The target is a thioredoxin family protein from Microbacteriaceae.

Target sequence: MKLLFFASSFCEPCIQTRAVLDQASTLVPALTIAELDAVSHEAEAERAGIRSTPTVIVLDQDDAEVFRAEGVPTLNQVLVALAKAV

Starting binder sequence: GPPIRNLIVVLDDDENDEVVVLFVEYELDENGKVVVRSASRMVDDDGVQVEIDKDDELWQLVEELLNELDPERVPSANIMRFRIR

This is the structural model for those sequences.
């Protein structure tokens, strides 16, 4: 299962989000996280419909989006989304 | 056989918009059956857990659900989801 994390520089909510995702990664070793700077990866951010940072997207095995959060997600939200993506 | 294993179990009741997240420790017995050794329930958004015991219906349900799967699926997973009514 994969998770896309769109972030930017000088973004306090992105720091908080990274902490949540680190916790999720510890709990779910099979999780693959790709952190993308939304400015440096503008084309990717546009294709994903990113409107703000942080944005977290969870993809299933077929790369279909099963969850999206704009803002800081809770650990509960992330774990539930990962369970849907298996 | 391998030692104690960890699994996150999400029980999802879509009809009532209820979700339970459980942190389960289990082992496989000599017959390949899942034996739950401990379980805790996530009780808030931030990962606070409260232990449950064998008398809890969630413990019994999870053990039953895990044993209904193909034996190879459980040890290959870190997290699983079951839809419940």
């Amino acid at each position: 299962m994969k998770l896309l994390f769109f972030a930017s520089s000088f973004c306090e909510p992105c720091i908080q989000t990274r902490a949540v995702l680190d916790q999720a990664s510890t709990l779910v070793p099979a999780l693959t996280i790709a952190e993308l700077d939304a400015v440096s990866h503008e084309a990717e951010a546009e294709r994903a419909g990113i409107r703000s940072t942080p944005t977290v997207i969870v993809l299933d095995q077929d790369d279909a989006e099963v969850f999206r959060a704009e803002g800081v997600p809770t650990l509960n939200q992330v774990l539930v989304a990962l369970a849907k993506a298996v | 056989g391998p030692p104690i294993r960890n699994l996150i179990v999400v029980l999802d009741d879509d009809e009532n918009d209820e979700v339970v997240v459980l942190f389960v420790e289990y082992e496989l017995d000599e017959n390949g059956k899942v034996v739950v050794r401990s379980a805790s329930r996530m009780v808030d958004d931030d990962g606070v857990q409260v232990e449950i015991d064998k008398d809890d219906e969630l413990w019994q349900l999870v053990e039953e659900l895990l044993n209904e799967l193909d034996p190879e699926r459980v040890p290959s997973a870190n997290i699983m989801r079951f839809r419940i009514r």

Every structure and every effect on binding described here is predicted by computation, not measured.

## Design 1

If I8W+V10H+D45Q is made in the starting binder, our first incumbent (the best design so far), would you expect a stronger or weaker binder?

Result: Much weaker, by prediction. In the incumbent, strand residues I8 and V10 rest against target L27 and A83, while loop residue D45 meets target T74 and makes backbone hydrogen bonds with L75 and N76. The mutant cannot be placed reliably, so its contacts are unknown. Bulky tryptophan and polar histidine may fit poorly against these nonpolar helix residues, but no single mutation can be blamed.

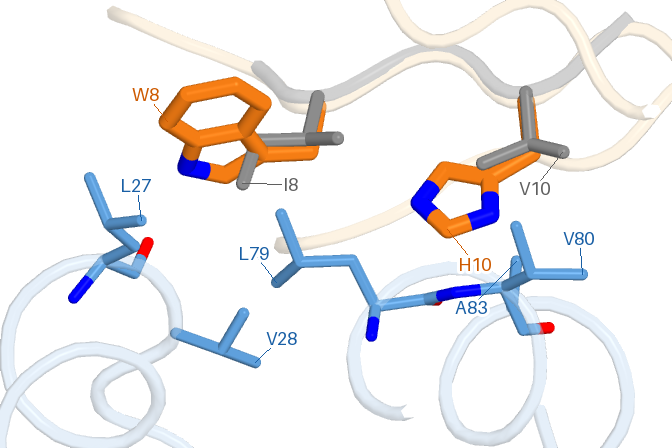
V10H and I8W are overlaid on the earlier design's pose near target L27, V80 and A83, with old side chains gray, new ones orange and target residues blue. Throughout, dashed lines are the polar contacts of just the one model drawn; only those that persist from model to model count as bonds in the text.

## Design 2

Would D45I+I79L+M80V strengthen the binder's predicted grip on the target?

Result: No, it weakens the modelled grip. Binder I45 loses the aspartate's hold on target T74, L75 and N76. On the last strand, binder L79 keeps the isoleucine's contacts with target V28 and A83 and adds L82, while binder V80 gives up a faint touch on target A83. The detached loop is the likeliest cost.

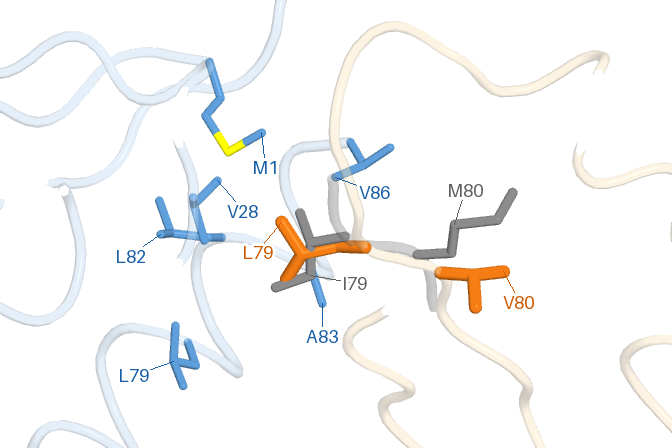
Binder mutations I79L and M80V appear with target V28, L82 and A83.

## Design 3

What do you think: does D12Y+N78D+I79F leave the target bound more firmly than the incumbent does?

Result: No, far less firmly in the prediction. Binder loop residue N78 lies against target V28 and P29 and hydrogen-bonds to the backbone of A30. Aspartate, which lacks the amide's hydrogen-bond donor, only grazes target M1 and A30. Binder F79 adds target M1, L82 and V86 to its neighbours, and binder Y12 skims target V80 and K84. Elsewhere, binder M42 and R81 gain contacts, but I8 leaves target L27. Perhaps the large ring at 79 shifts the binder, winning contacts at the expense of fit.

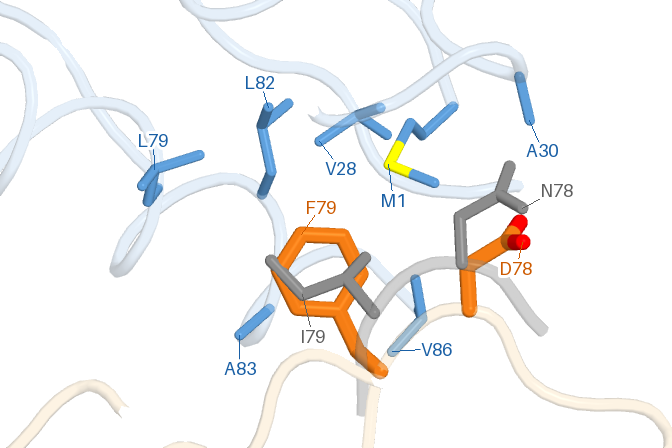
I79F and N78D are shown with target M1, V28, A30, L82 and V86.

## Design 4

True or false: V10L+F23W+D44N would cost the binder some of its predicted binding?

Result: True, much of the computed binding is lost. Binder V10 and F23 originally sit against target A83 and L27, and loop residue D44 brushes target N76. No dependable arrangement emerges for the mutant. Both strand mutations stay hydrophobic but add bulk, so crowding is a possible cause.

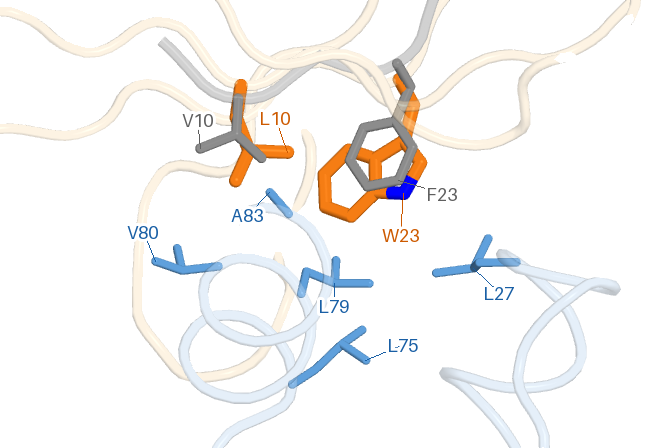
V10L and F23W are drawn with target L27, L79, V80 and A83.

## Design 5

Does V24L+M80L leave binding unchanged?

Result: No, predicted binding goes up, and this becomes the incumbent. Binder strand position 24 has no lasting target contact before or after, and position 80 only grazes target A83 either way. The contacts do not explain the gain, though the leucines might help the binder's own fold.

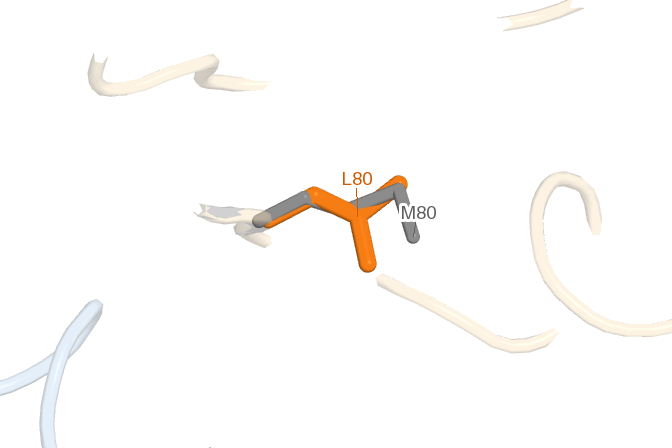
M80L is shown with no target residue near enough to draw.

## Design 6

Which direction does binding move with D46N+L80F+R81M?

Result: Nowhere; predicted binding stays about flat, and the incumbent remains. Binder loop position 46 still brushes target Q23 and L75, and position 80 still brushes target A83. Binder M81 lies against target A83 and K84 as arginine did, and binder I79 picks up target L79. This suggests that position 81 can do without a positive charge.

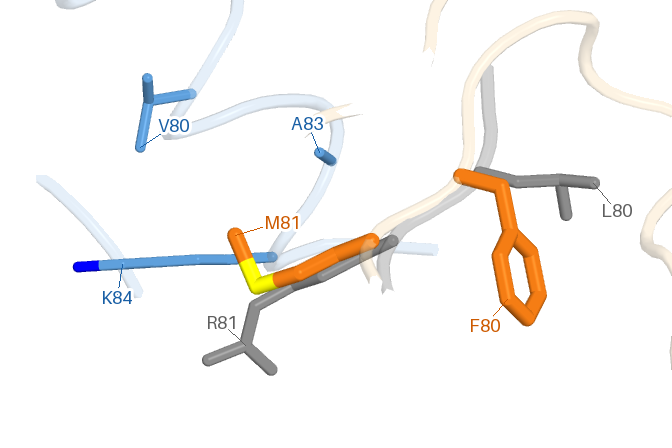
R81M and L80F appear beside target V80, A83 and K84.

## Design 7

If M42L+N78Y+L80Q is made, would you expect a stronger or weaker binder?

Result: Much weaker, as modelled. Binder strand residue M42 spans target L75 and N76, but the shorter, branched leucine reaches only N76. Binder Y78 meets target P29 and A30, without asparagine's hydrogen bond or its contact with V28. Binder I79 also loses target V28, and Q80 makes no lasting contact. Loosening two parts of the interface at once may explain the drop.

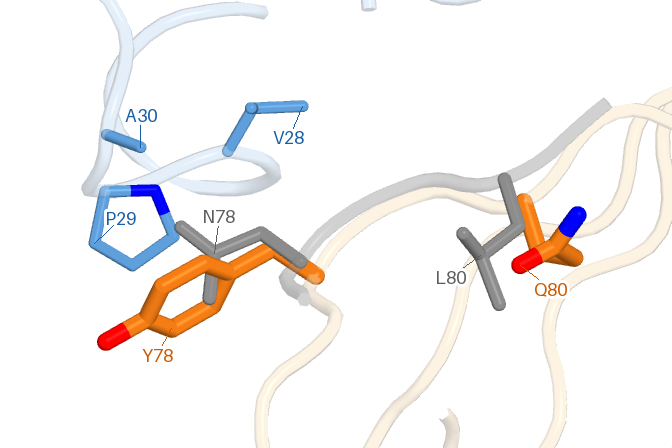
N78Y and L80Q are shown with target V28, P29 and A30.

## Design 8

Would V21L+D45Y+R81Q strengthen how the binder grips the target?

Result: No, it greatly weakens the predicted grip. Binder strand residue V21 lightly touches target N76, L79 and V80, whereas leucine settles on L79 alone. Binder Y45 keeps target T74 but loses the backbone bonds to L75 and N76. Binder Q81 scarcely reaches target A83 and K84, and binder I79 loses target V28. These losses plausibly outweigh the closer packing at 21.

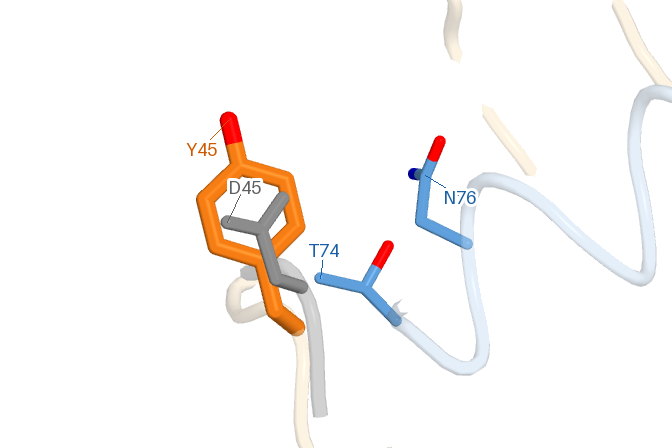
D45Y is drawn beside target T74 and N76.

## Design 9

In your view, does V19H+N31G+D44L leave the target bound more firmly than the incumbent does?

Result: Yes, more firmly by prediction, and all three mutations carry forward. Binder strand residue V19 rests on target V80. Histidine keeps that contact and hydrogen-bonds to target N76, which a valine side chain cannot do. Binder D45 also packs closer to N76. Loop positions 31 and 44 have no stable target contact before or after, so H19 is the likeliest contributor, although it is not tested alone.

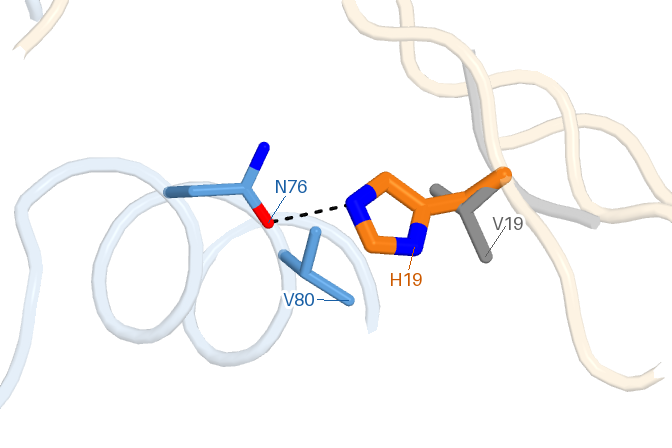
V19H appears with target N76 and V80.

## Design 10

True or false: D14E+V43I+R81L would cost the binder some of its predicted binding?

Result: False; it gains binding in the model and becomes the incumbent. Binder L81 keeps arginine's contacts with target A83 and K84, and binder I79 gains target L79. Loop positions 14 and 43 stay out of steady contact. Leucine may suit alanine's methyl group and lysine's hydrocarbon stem while removing a like charge near K84. However, design 6 makes similar changes without a gain, so contacts and charge are not a full explanation.

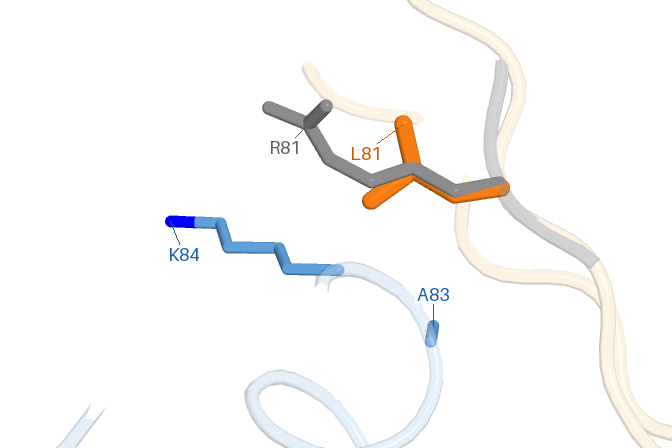
R81L is shown against target A83 and K84.

## Design 11

Does D12E+D45T+L81Y leave binding unchanged?

Result: No, predicted binding falls sharply. The incumbent's D45 now has a further hydrogen bond to target N76 besides its backbone bonds. Threonine retains the backbone bonds and target T74, but loses that extra bond and the packing against N76. Binder H19 loses its bond to N76 too. Binder Y81 keeps target A83 and K84, while E12 drops a faint touch on K84. The polar network around target N76 looks like the main casualty.

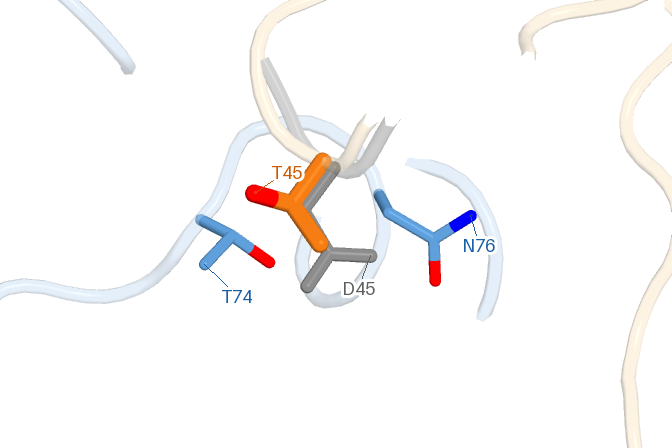
D45T is drawn with target T74 and N76.

## Design 12

Which direction does binding move with V21L+D45G+L81Y?

Result: Downward, in the prediction. Having no side chain, binder G45 keeps only the backbone bonds to target L75 and N76. Binder H19 loses its bond to target N76, and M42 leaves target L75. Binder L21 presses on target N76 and L79, and Y81 holds leucine's contacts. Backbone pairing alone seems insufficient at 45, although Y81, shared with design 11, could also carry a cost.

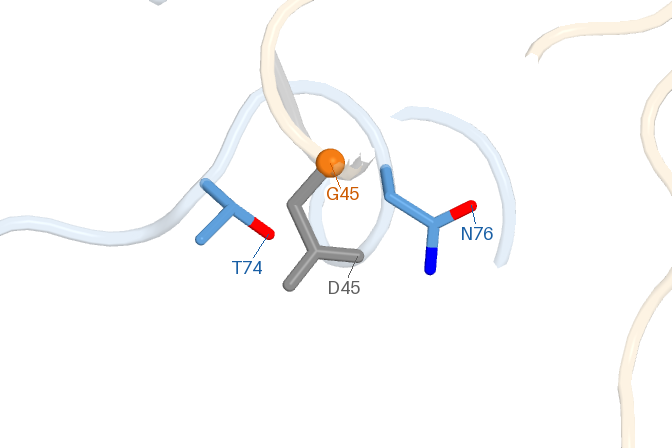
D45G appears beside target T74 and N76.

## Design 13

If F23V+D45K+D46W is made, would you expect a stronger or weaker binder?

Result: Far weaker, as computed. The ring of binder F23 covers target L27 and L79, and the smaller valine holds neither. Binder K45 reverses the charge and retains only target T74, while H19 again loses its bond to target N76. Binder W46 trades light touches on target Q23 and L75 for packing against V20 and V72, and binder M42 gains target L79. These additions apparently cannot replace the aromatic contact and hydrogen bonds.

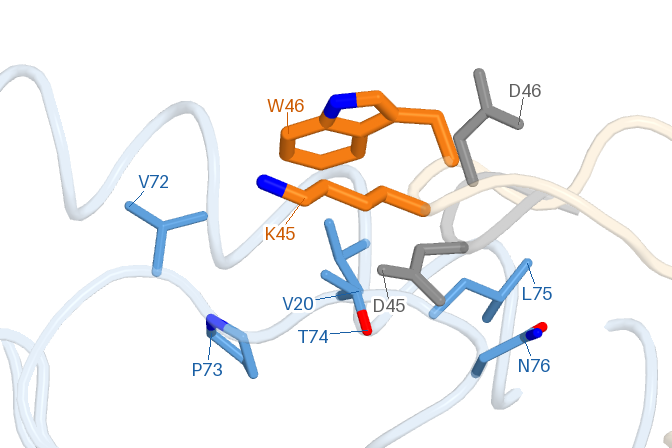
D45K and D46W are shown with target V20, V72, T74, L75 and N76.

## Design 14

Would H19D+K33R+I84V strengthen the binder's grip?

Result: No, the predicted grip is much weaker. Binder D19 still meets target V80 but lacks histidine's hydrogen bond to N76. The conservative changes at binder positions 33 and 84 involve no steady target contact, which points toward position 19. Aspartate may be too short to make the bond, or its charge may be unwelcome beside nonpolar target V80.

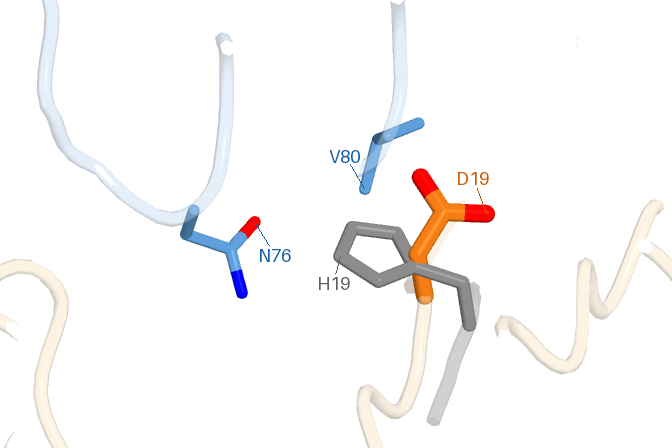
H19D is drawn with target N76 and V80.

## Design 15

What is your guess: does V21R+D45N+I79L leave the target bound more firmly than the incumbent does?

Result: No, far less firmly by prediction. The mutant has no trustworthy placement, so only the old contacts offer clues. Arginine puts a long, charged side chain where binder V21 skims target N76, L79 and V80. D45N removes a charge beside target N76, and I79L reshapes a side chain nestled among target M1, V28, L79, L82 and A83. Any of these could contribute.

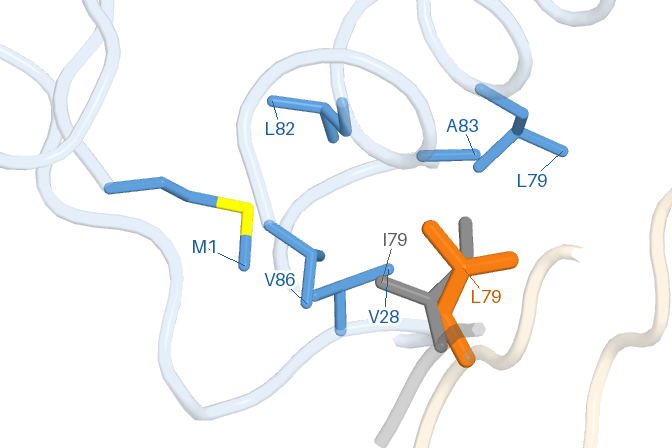
Binder mutation I79L appears with target M1, V28, L79, L82 and A83.

## Design 16

True or false: Y26A+D29V+L65K would cost the binder some of its predicted binding?

Result: False; modelled binding is roughly retained, and the incumbent stays. Binder strand positions 26 and 29 and helix position 65 have no steady target contact before or after. Elsewhere, binder P75 gains target V86, and N78 exchanges its contacts with target V28, P29 and A30 for a hydrogen bond to the backbone of L27. That loop seems to tolerate some rearrangement.

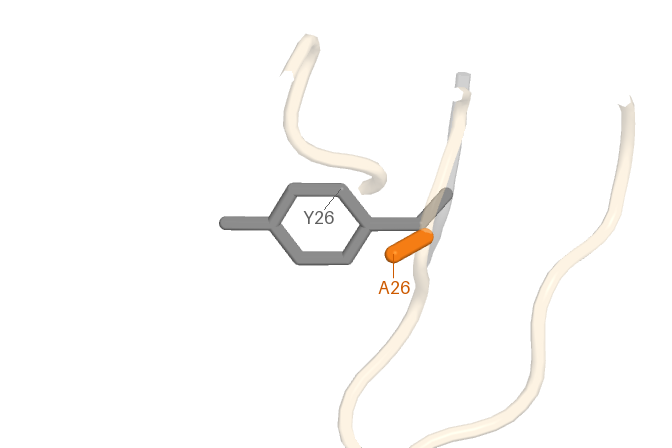
Y26A is shown with no target residue close enough to include.

## What this target wants

The best design is design 10, which carries D14E+V19H+V24L+N31G+V43I+D44L+M80L+R81L. It is predicted to bind far better than the start, with a confidently modelled interface.

Final binder sequence: GPPIRNLIVVLDDEENDEHVVLFLEYELDEGGKVVVRSASRMILDDGVQVEIDKDDELWQLVEELLNELDPERVPSANILLFRIR

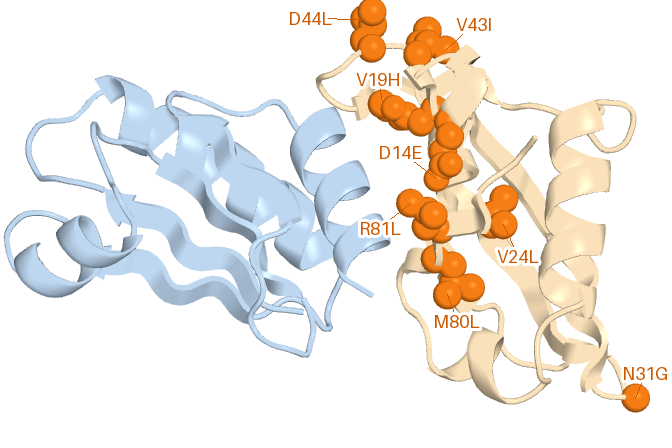
The whole final complex has the target in pale blue, the binder in pale orange and side chains that differ from the start as orange spheres.

The predictions favor hydrophobic strand residues laid against the target's helices. Binder I8 and aromatic F23 cover target L27, with F23 also reaching L79. Compact binder V10 meets target V80 and A83, and binder I79 fits among target M1, V28, L79, L82 and A83. At binder position 81, leucine suits target A83 and K84, and methionine appears tolerated.

They also favor a polar network around target N76, with histidine at binder position 19, aspartate at 45 bonding through both backbone and side chain, and flexible M42 spanning target L75 and N76. Asparagine at binder position 78 supplies another hydrogen bond, to the target backbone at A30.

Because the mutations come in groups, the cautions are inferences. The predictions favor leaving binder D45 alone, since every design that replaces it fares worse. They also lean against extra bulk at binder positions 8, 10 and 79, a much smaller or larger residue at 23, aspartate at 19, arginine at 21 and replacement of N78. On this target, they favor keeping a snug fit and its hydrogen bonds over trading them for new packing elsewhere.